# Nanobody edits against a DUF1259 protein

The target was a DUF1259 domain-containing protein from Bacillota, possibly represented here by a single domain. The site examined comprised a helix near its C-terminus, neighbouring strands and the chain's tail. All structures were computed, and the binding outcomes are predictions drawn from them, not measurements.

Target sequence: MTTICRGFLLESIKMNGTDIPPSMGVSQAINFQTEGQKAATTGDFVLTANKVNPVVRTLKEYGIAVTALRSHMLTETPRLFFMHFWAVDNPDKLAYGLRKALGLTNTIM

Starting nanobody: QVQLQESGGGTVQPGGSLKLSCSAAPEFNFDFYSRGWFRQAPGQEREFVAGIDSLTGRPYYADSVKGRFTISRDNAMNAVYLQMNSVKAEDTAVYYCAAYFILSLKFDPSRAAYWGQGTQVTVSS

Co-folded model of the target and the binder:
């Protein structure tokens, strides 16, 4: 079973004073696929700077690898970072870890 | 096609009790979905009633039903229940079951993955 979840940031994002609507790709994206007794998950968190370290710590606590981190744009306000992740593990453990990490963000899922 | 099926609706006197059930289609494993109840009276928007988090078992209630309604689940039967006690006229509505992927943080009606067809509850003297 494959599930794709998108979460939208509630922060107001601006590029040089112009509002960037959430539809322009500023969203959490989580792919979750169950395979027997395991699940695979990958996707992106979209984070303000102060959320990066707490989210990394939470993901690592649940065995979810942080595979990339990049800035979104050079001049946006607030600064946003995209964090890629990957794991194959027990579905409940991964779901719990992802739920906890999402709870650290200002997101509507 | 996912099929959530509500049952247990009917007519009940004010102050009475009624128990609603939400059954899931056998081809779907709802272990990764939380289920909740919404209701809609004629001319009104669908409003949250109660939900239960499938990972933790923690229940959530709208303020209007706290202390009167109880949400529960039976994992063996793959069912979620709404025990309605001390019912009032304003509880008259069509009650809908909804399912949310476990990564949802809120029971927001715009984010439901699946809906049932509804069951009517009428509170009348």
């Amino acid at each position: 079973m494959t599930t794709i979840c998108r979460g939208f940031l509630l922060e107001s994002i601006k590029m040089n004073g112009t509002d960037i609507p959430p539809s322009m790709g500023v969203s959490q994206a989580i792919n979750f696929q169950t395979e027997g007794q395991k699940a695979a998950t990958t996707g992106d968190f979209v984070l303000t700077a102060n959320k990066v370290n707490p989210v990394v710590r939470t993901l690592k606590e649940y065995g979810i690898a942080v595979t990339a981190l990049r800035s979104h744009m050079l001049t946006e306000t607030p600064r946003l970072f995209f964090m890629h992740f990957w794991a194959v593990d027990n579905p409940d453990k991964l779901a719990y870890g992802l739920r906890k990490a999402l709870g650290l963000t200002n997101t509507i899922m | 096609q996912v099929q959530l099926q509500e049952s247990g609706g009917g007519t009940v006197q004010p102050g009475g009790s009624l128990k609603l059930s939400c059954s899931a289609a056998p081809e779907f494993n709802f272990d990764f979905y939380s289920r909740g109840w919404f209701r809609q009276a004629p001319g009104q928007e669908r409003e949250f009633v109660a939900g239960i988090d499938s990972l933790t078992g923690r229940p959530y209630y709208a303020d209007s039903v706290k202390g009167r309604f109880t949400i529960s689940r039976d994992n063996a039967m793959n069912a979620v229940y709404l025990q309605m006690n001390s019912v009032k006229a304003e509880d008259t509505a069509v009650y809908y079951c909804a399912a949310y992927f476990i990564l949802s943080l809120k029971f927001d009606p715009s984010r439901a993955a699946y809906w049932g067809q509804g069951t009517q509850v009428t509170v009348s003297s």

Numbering is sequential along each chain, without an antibody scheme. All edits were to the binder, and each candidate was built from and compared with the current lead, initially the starting nanobody, which had no reliably modelled pose.

## The three CDR loops

With aspartate 53 to isoleucine in CDR2, plus isoleucine 102 to leucine and serine 104 to tyrosine in CDR3, predicted binding came out weaker. Neither design settled on the target, so contacts offered no explanation.

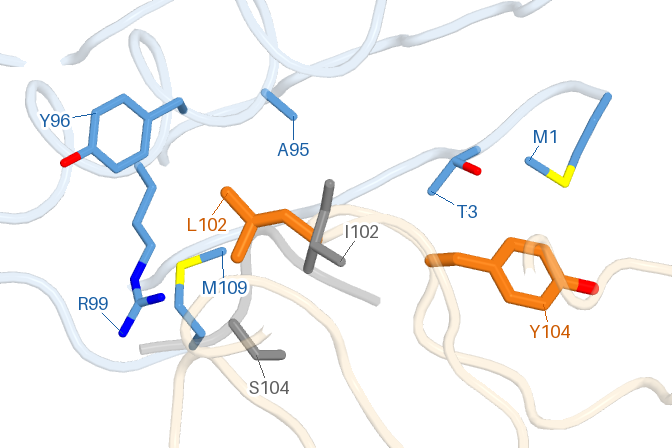
Isoleucine 102 to leucine and serine 104 to tyrosine near target Ala95, Arg99 and Met109, with old side chains gray, new ones orange and target residues blue. In every panel, a dashed line is a polar contact in that particular model; the discussion ignores those that don't recur across predictions.

Were the binder to take on asparagine 29 to tyrosine and phenylalanine 32 to lysine in CDR1, with serine 104 to glycine, the expected result would be a loss of binding. Placement remained uncertain, leaving the cause unknown.

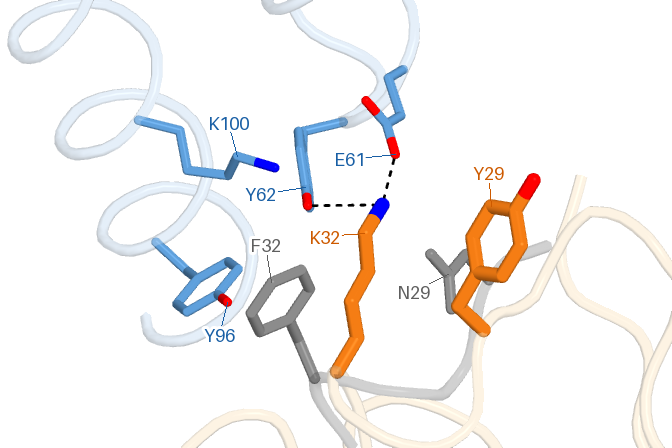
Phenylalanine 32 to lysine and asparagine 29 to tyrosine, with target Glu61, Tyr62, Tyr96 and Lys100.

Alanine 113 to serine, in CDR3, appeared neutral for predicted binding. The added hydroxyl found no lasting partner on the target, and the edit was not kept.

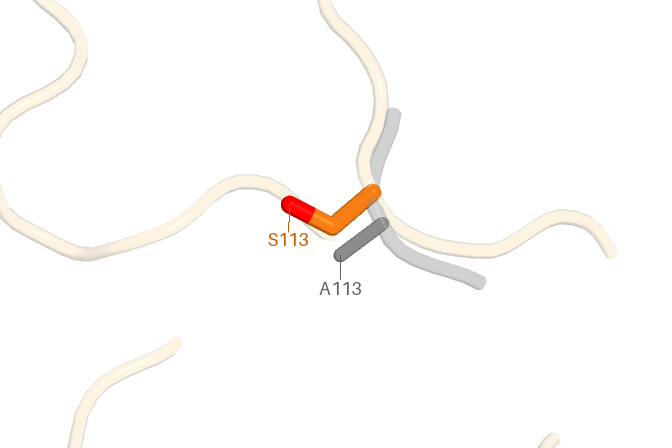
Alanine 113 to serine, with no target residue close enough to be drawn.

Tyrosine 33 to tryptophan, leucine 55 to asparagine, phenylalanine 101 to serine and serine 104 to aspartate together weakened modelled binding. Three of these edits raised polarity, but without a dependable pose their effects could not be traced.

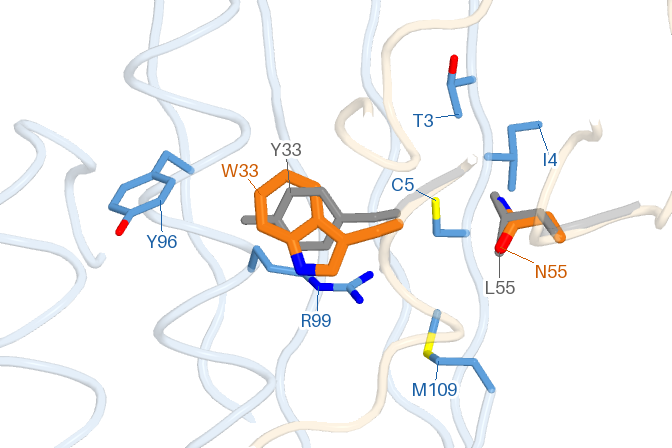
Leucine 55 to asparagine and tyrosine 33 to tryptophan, with target Thr3, Cys5, Tyr96 and Arg99.

A candidate combining aspartate 31 to arginine, isoleucine 102 to leucine, serine 104 to tryptophan and alanine 113 to serine was judged better in predicted binding. A defined pose emerged. Arg31 formed a salt bridge with target Asp92, which the former aspartate would probably have repelled. Binder Leu102 lay against target Ala95 and made a backbone hydrogen bond to target Arg99, while Trp104 offered its broad ring to target Met109. Ser113 again made no lasting contact. No single edit could be credited, and all four passed into the new lead.

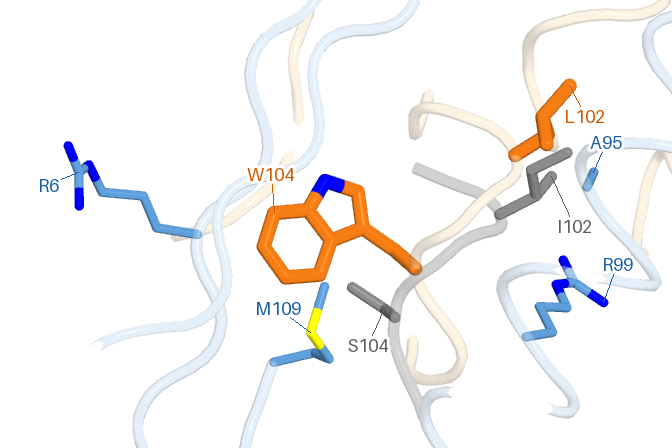
Isoleucine 102 to leucine and serine 104 to tryptophan, with target Arg6, Ala95, Arg99 and Met109.

## The helix face and adjoining strands

Once tyrosine 33 to proline, aspartate 53 to glutamate and arginine 111 to proline were introduced, the modelled interaction weakened sharply. In the current lead, Tyr33 touched target Met1, Asp53 paired with target Arg99, and Arg111 lay along target Met109, hydrogen-bonding to its backbone. The candidate had no dependable pose. Glutamate preserved the charge but lengthened its reach, and the prolines may have distorted their loops.

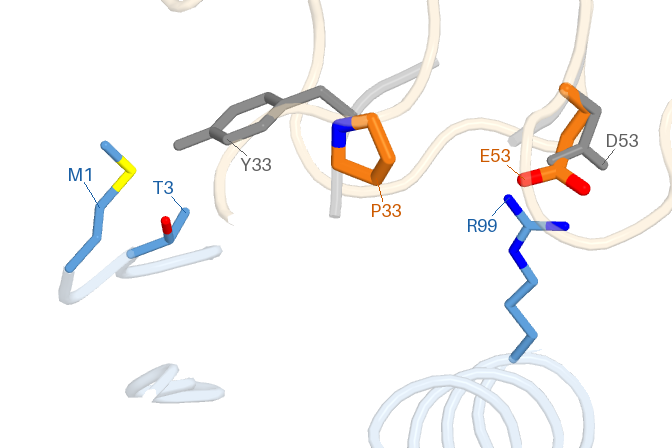
Aspartate 53 to glutamate and tyrosine 33 to proline, overlaid on the lead's pose beside target Met1, Thr3 and Arg99.

With asparagine 29 to tyrosine, aspartate 53 to arginine and leucine 55 to isoleucine, predicted binding came out far weaker. Asn29 had been free of the target, whereas Leu55 had covered target Asp92, Ala95, Tyr96 and Arg99. Placement became uncertain, plausibly in part because Arg53 set a positive charge where aspartate had attracted target Arg99.

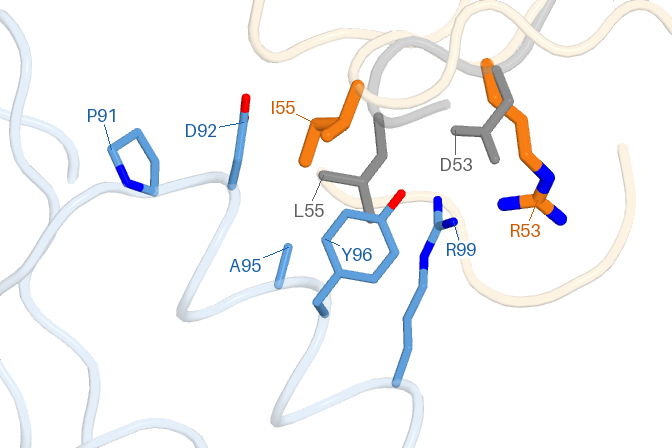
Leucine 55 to isoleucine and aspartate 53 to arginine, overlaid on the lead's pose beside target Asp92, Tyr96 and Arg99.

Phenylalanine 101 to tryptophan was expected to bring essentially no change in binding. Phe101 had rested on target Thr3, Cys5 and Phe32. In a different pose, the larger ring met target Phe32, Pro91 and Ala95 and hydrogen-bonded to target Asp92. One set of contacts apparently substituted for another, and phenylalanine stayed.

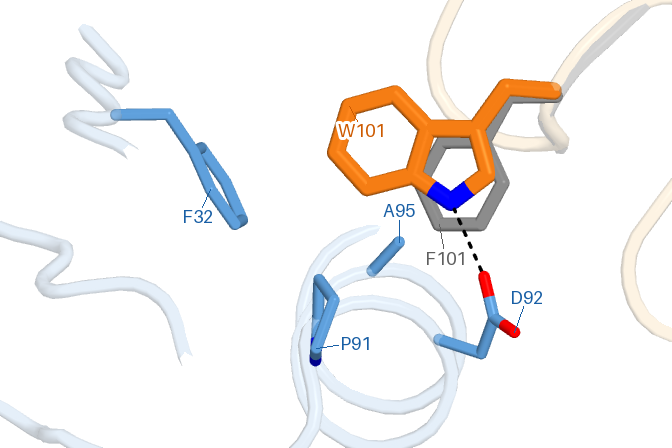
Phenylalanine 101 to tryptophan, with target Phe32, Pro91, Asp92 and Ala95.

Asparagine 29 to serine, phenylalanine 32 to valine and phenylalanine 101 to methionine amounted to a predicted loss for binding. Binder Phe32 had touched target Thr34 and Pro91, and Phe101 had covered the strands. The candidate could not be placed reliably, although its contacts could not show which edit was responsible.

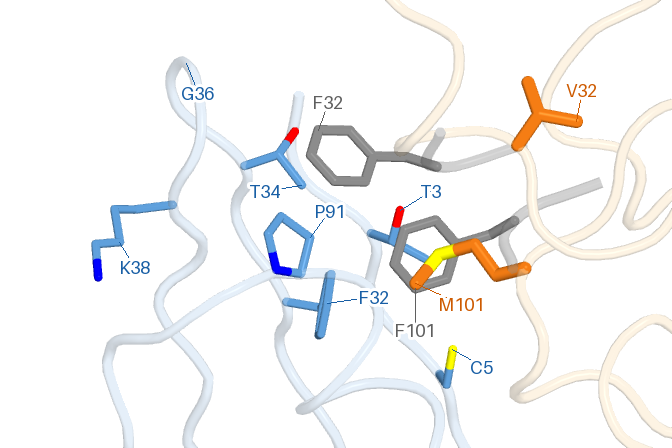
Phenylalanine 101 to methionine and phenylalanine 32 to valine, with target Cys5, Phe32, Thr34 and Pro91.

Arginine 31 to serine, phenylalanine 32 to lysine and tryptophan 104 to serine greatly weakened computed binding. These edits removed the charge paired with target Asp92, put a charge where a ring had met target Pro91, and withdrew the cover from target Met109. Any of these might explain why no clear pose remained.

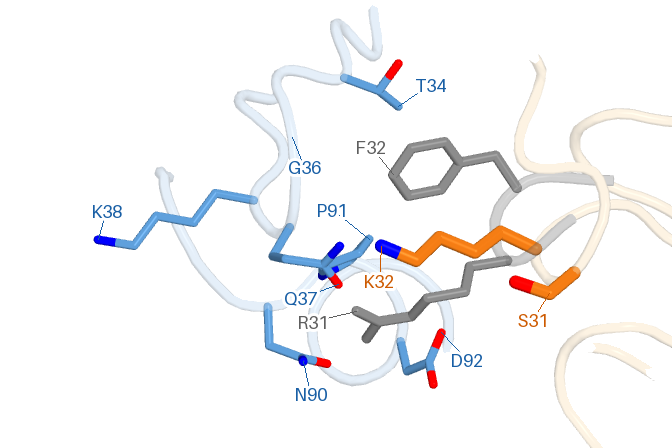
Phenylalanine 32 to lysine and arginine 31 to serine, overlaid on the lead's pose beside target Thr34, Pro91 and Asp92.

## The hydrophobic patch and the tail

The leucine 103 to threonine candidate was judged worse in predicted binding. Leu103 had nestled among target Cys5, Ile30, Ala95 and Leu98, a nonpolar patch between strands and helix. With threonine, the pose became uncertain, suggesting that a shorter, polar side chain filled this space poorly.

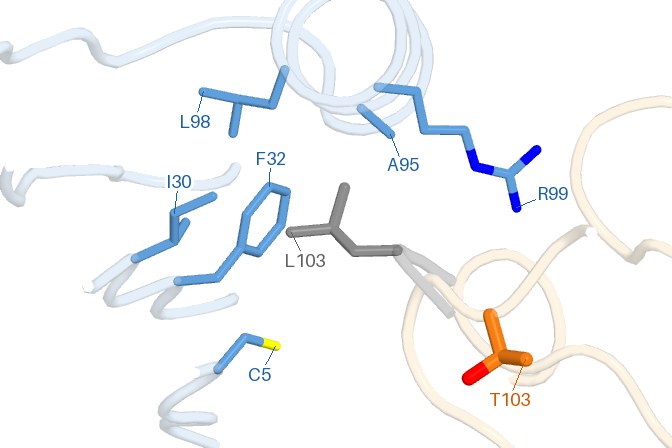
Leucine 103 to threonine, overlaid on the lead's pose beside target Cys5, Ile30, Ala95 and Leu98.

Once leucine 105 to methionine was introduced, the modelled interaction persisted much as before. Both side chains leaned on target Arg99, whose aliphatic stem presumably suited either. The lead was unchanged.

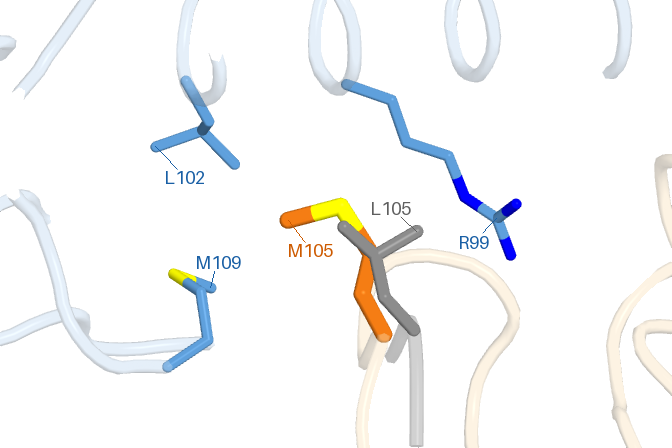
Leucine 105 to methionine, with target Arg99, Leu102 and Met109.

With phenylalanine 32 to serine, phenylalanine 101 to serine and leucine 105 to aspartate, predicted binding came out about equal to the current lead's. The pose differed: the rings' former contacts gave way to Ser32 against target Cys5 and Ser101 grazing target Met109. Asp105 kept leucine's contact with target Arg99 and added target Tyr96. These contacts did not explain why losing both rings was tolerated, and the edits were not retained.

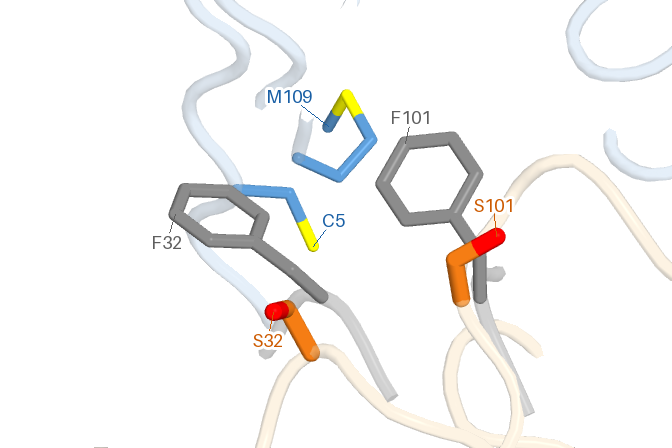
Phenylalanine 32 to serine and phenylalanine 101 to serine, with target Cys5 and Met109.

Leucine 55 to phenylalanine, leucine 105 to methionine and lysine 106 to arginine were expected to bring a large improvement in binding. The pose shifted. Phe55 gave up leucine's contacts with target Asp92 and Ala95 and lay across target Tyr96, Arg99 and Lys100, aromatic and cationic neighbours that suit a ring. Met105 reached beyond target Arg99 to target Leu102 and Met109. Whereas Lys106 had no persistent partner, Arg106 rested on target Ile108 and hydrogen-bonded to the target's Met109 backbone.

Elsewhere, Asn29 gained a hydrogen bond to target Asp92 and binder Phe32 reached target Met1 and Phe32, while Leu103 left target Ala95 and Arg111 left target Met109. Since Met105 alone had been neutral, the gain probably required at least one of the other edits. All three entered the new lead.

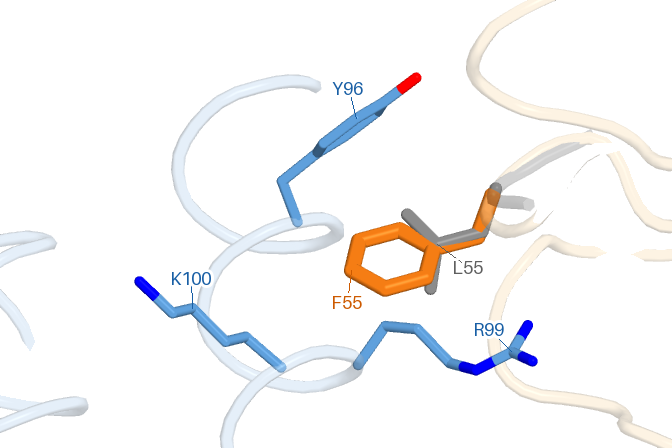
Leucine 55 to phenylalanine, with target Tyr96, Arg99 and Lys100.

## Contacts around the helix

Tyrosine 33 to serine, aspartate 53 to asparagine, phenylalanine 55 to leucine and arginine 111 to asparagine proved a large predicted loss for binding. Tyr33 had only brushed target Met1, and Arg111 had been disengaged. Suspicion therefore fell on neutralizing the partner of target Arg99 and removing the ring beside it, although the candidate's uncertain pose prevented confirmation.

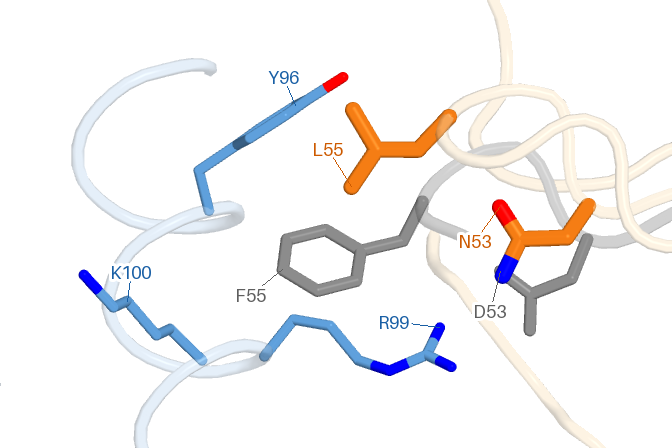
Phenylalanine 55 to leucine and aspartate 53 to asparagine, overlaid on the lead's pose beside target Tyr96, Arg99 and Lys100.

Phenylalanine 32 to isoleucine strengthened modelled binding. The ring had spread over target Met1, Phe32, Thr34, Pro91 and Ala95, whereas isoleucine sat against target Pro91, Asp92 and Ala95. Arg31 regained its salt bridge to target Asp92, and Tyr114 picked up target Met1 as Phe101 released it. The more compact side chain may have let CDR1 seat better on the helix, although the still smaller valine had fared worse alongside other edits. This candidate became the lead.

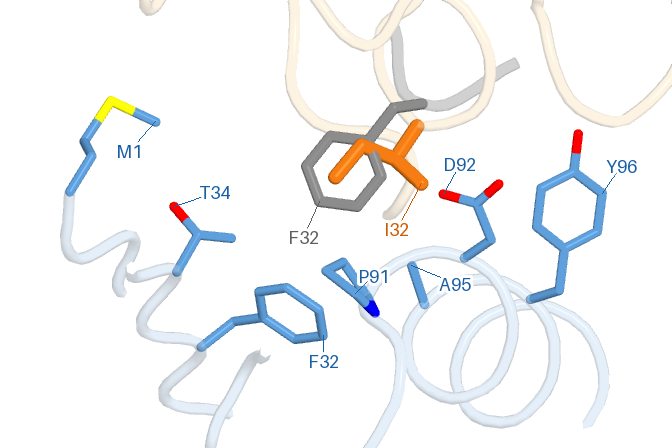
Phenylalanine 32 to isoleucine, with target Phe32, Pro91, Asp92 and Ala95.

The leucine 103 to valine candidate was judged far worse in predicted binding. Leucine had contacted target Cys5, Ile30, Leu98, Arg99 and Leu102; in a shifted pose, valine met only target Met109. New contacts, including a hydrogen bond from Tyr33 to target Thr3, did not compensate, and Phe101 lost target Cys5. Valine is nonpolar but, like threonine, short and β-branched, so the patch seemed to require leucine's reach and shape.

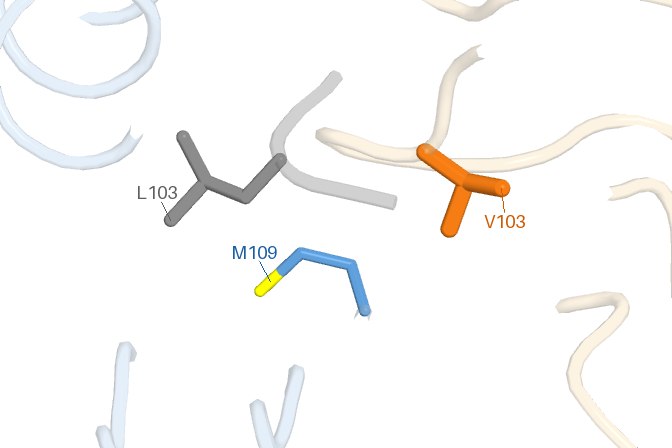
Leucine 103 to valine, with target Met109.

## The assembled interface

The best design carried Arg31, Ile32, Phe55, Leu102, Trp104, Met105, Arg106 and Ser113. Its interface was modelled with confidence, and its predicted binding far exceeded the starting nanobody's.

Final sequence: QVQLQESGGGTVQPGGSLKLSCSAAPEFNFRIYSRGWFRQAPGQEREFVAGIDSFTGRPYYADSVKGRFTISRDNAMNAVYLQMNSVKAEDTAVYYCAAYFLLWMRFDPSRASYWGQGTQVTVSS

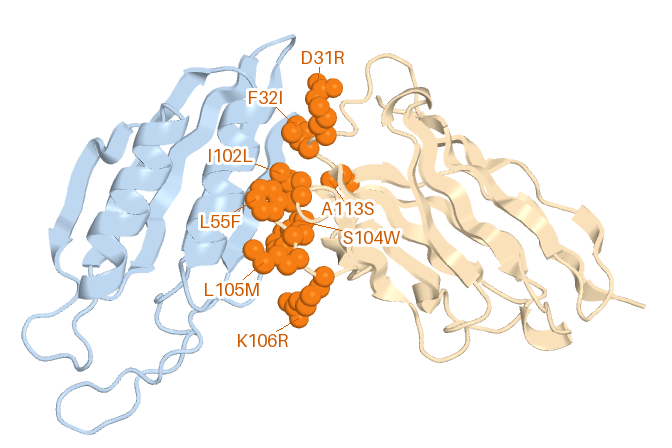
The final complex, with the target pale blue, the binder pale orange and side chains differing from the start as orange spheres.

Against this target, the predictions favored a hydrophobic CDR3 with leucine at 103, filling the patch around target Cys5, Ile30 and Leu98. Binder Phe101, Leu102, Trp104 and Met105 extended that surface across the strands, helix and tail, while Arg106 hydrogen-bonded to the tail's backbone. Along the helix, they favored complementary charges, with Arg31 facing target Asp92 and Asp53 facing target Arg99, accompanied by isoleucine at 32 and an aromatic ring at 55. Only the preferences at 32 and 103 were established by single edits, and positions 101, 105 and 113 tolerated alternatives.

The predictions most clearly disfavored short, β-branched residues at 103. They also argued against replacing Asp53 or placing lysine at 32, although those edits were only ever tested alongside others.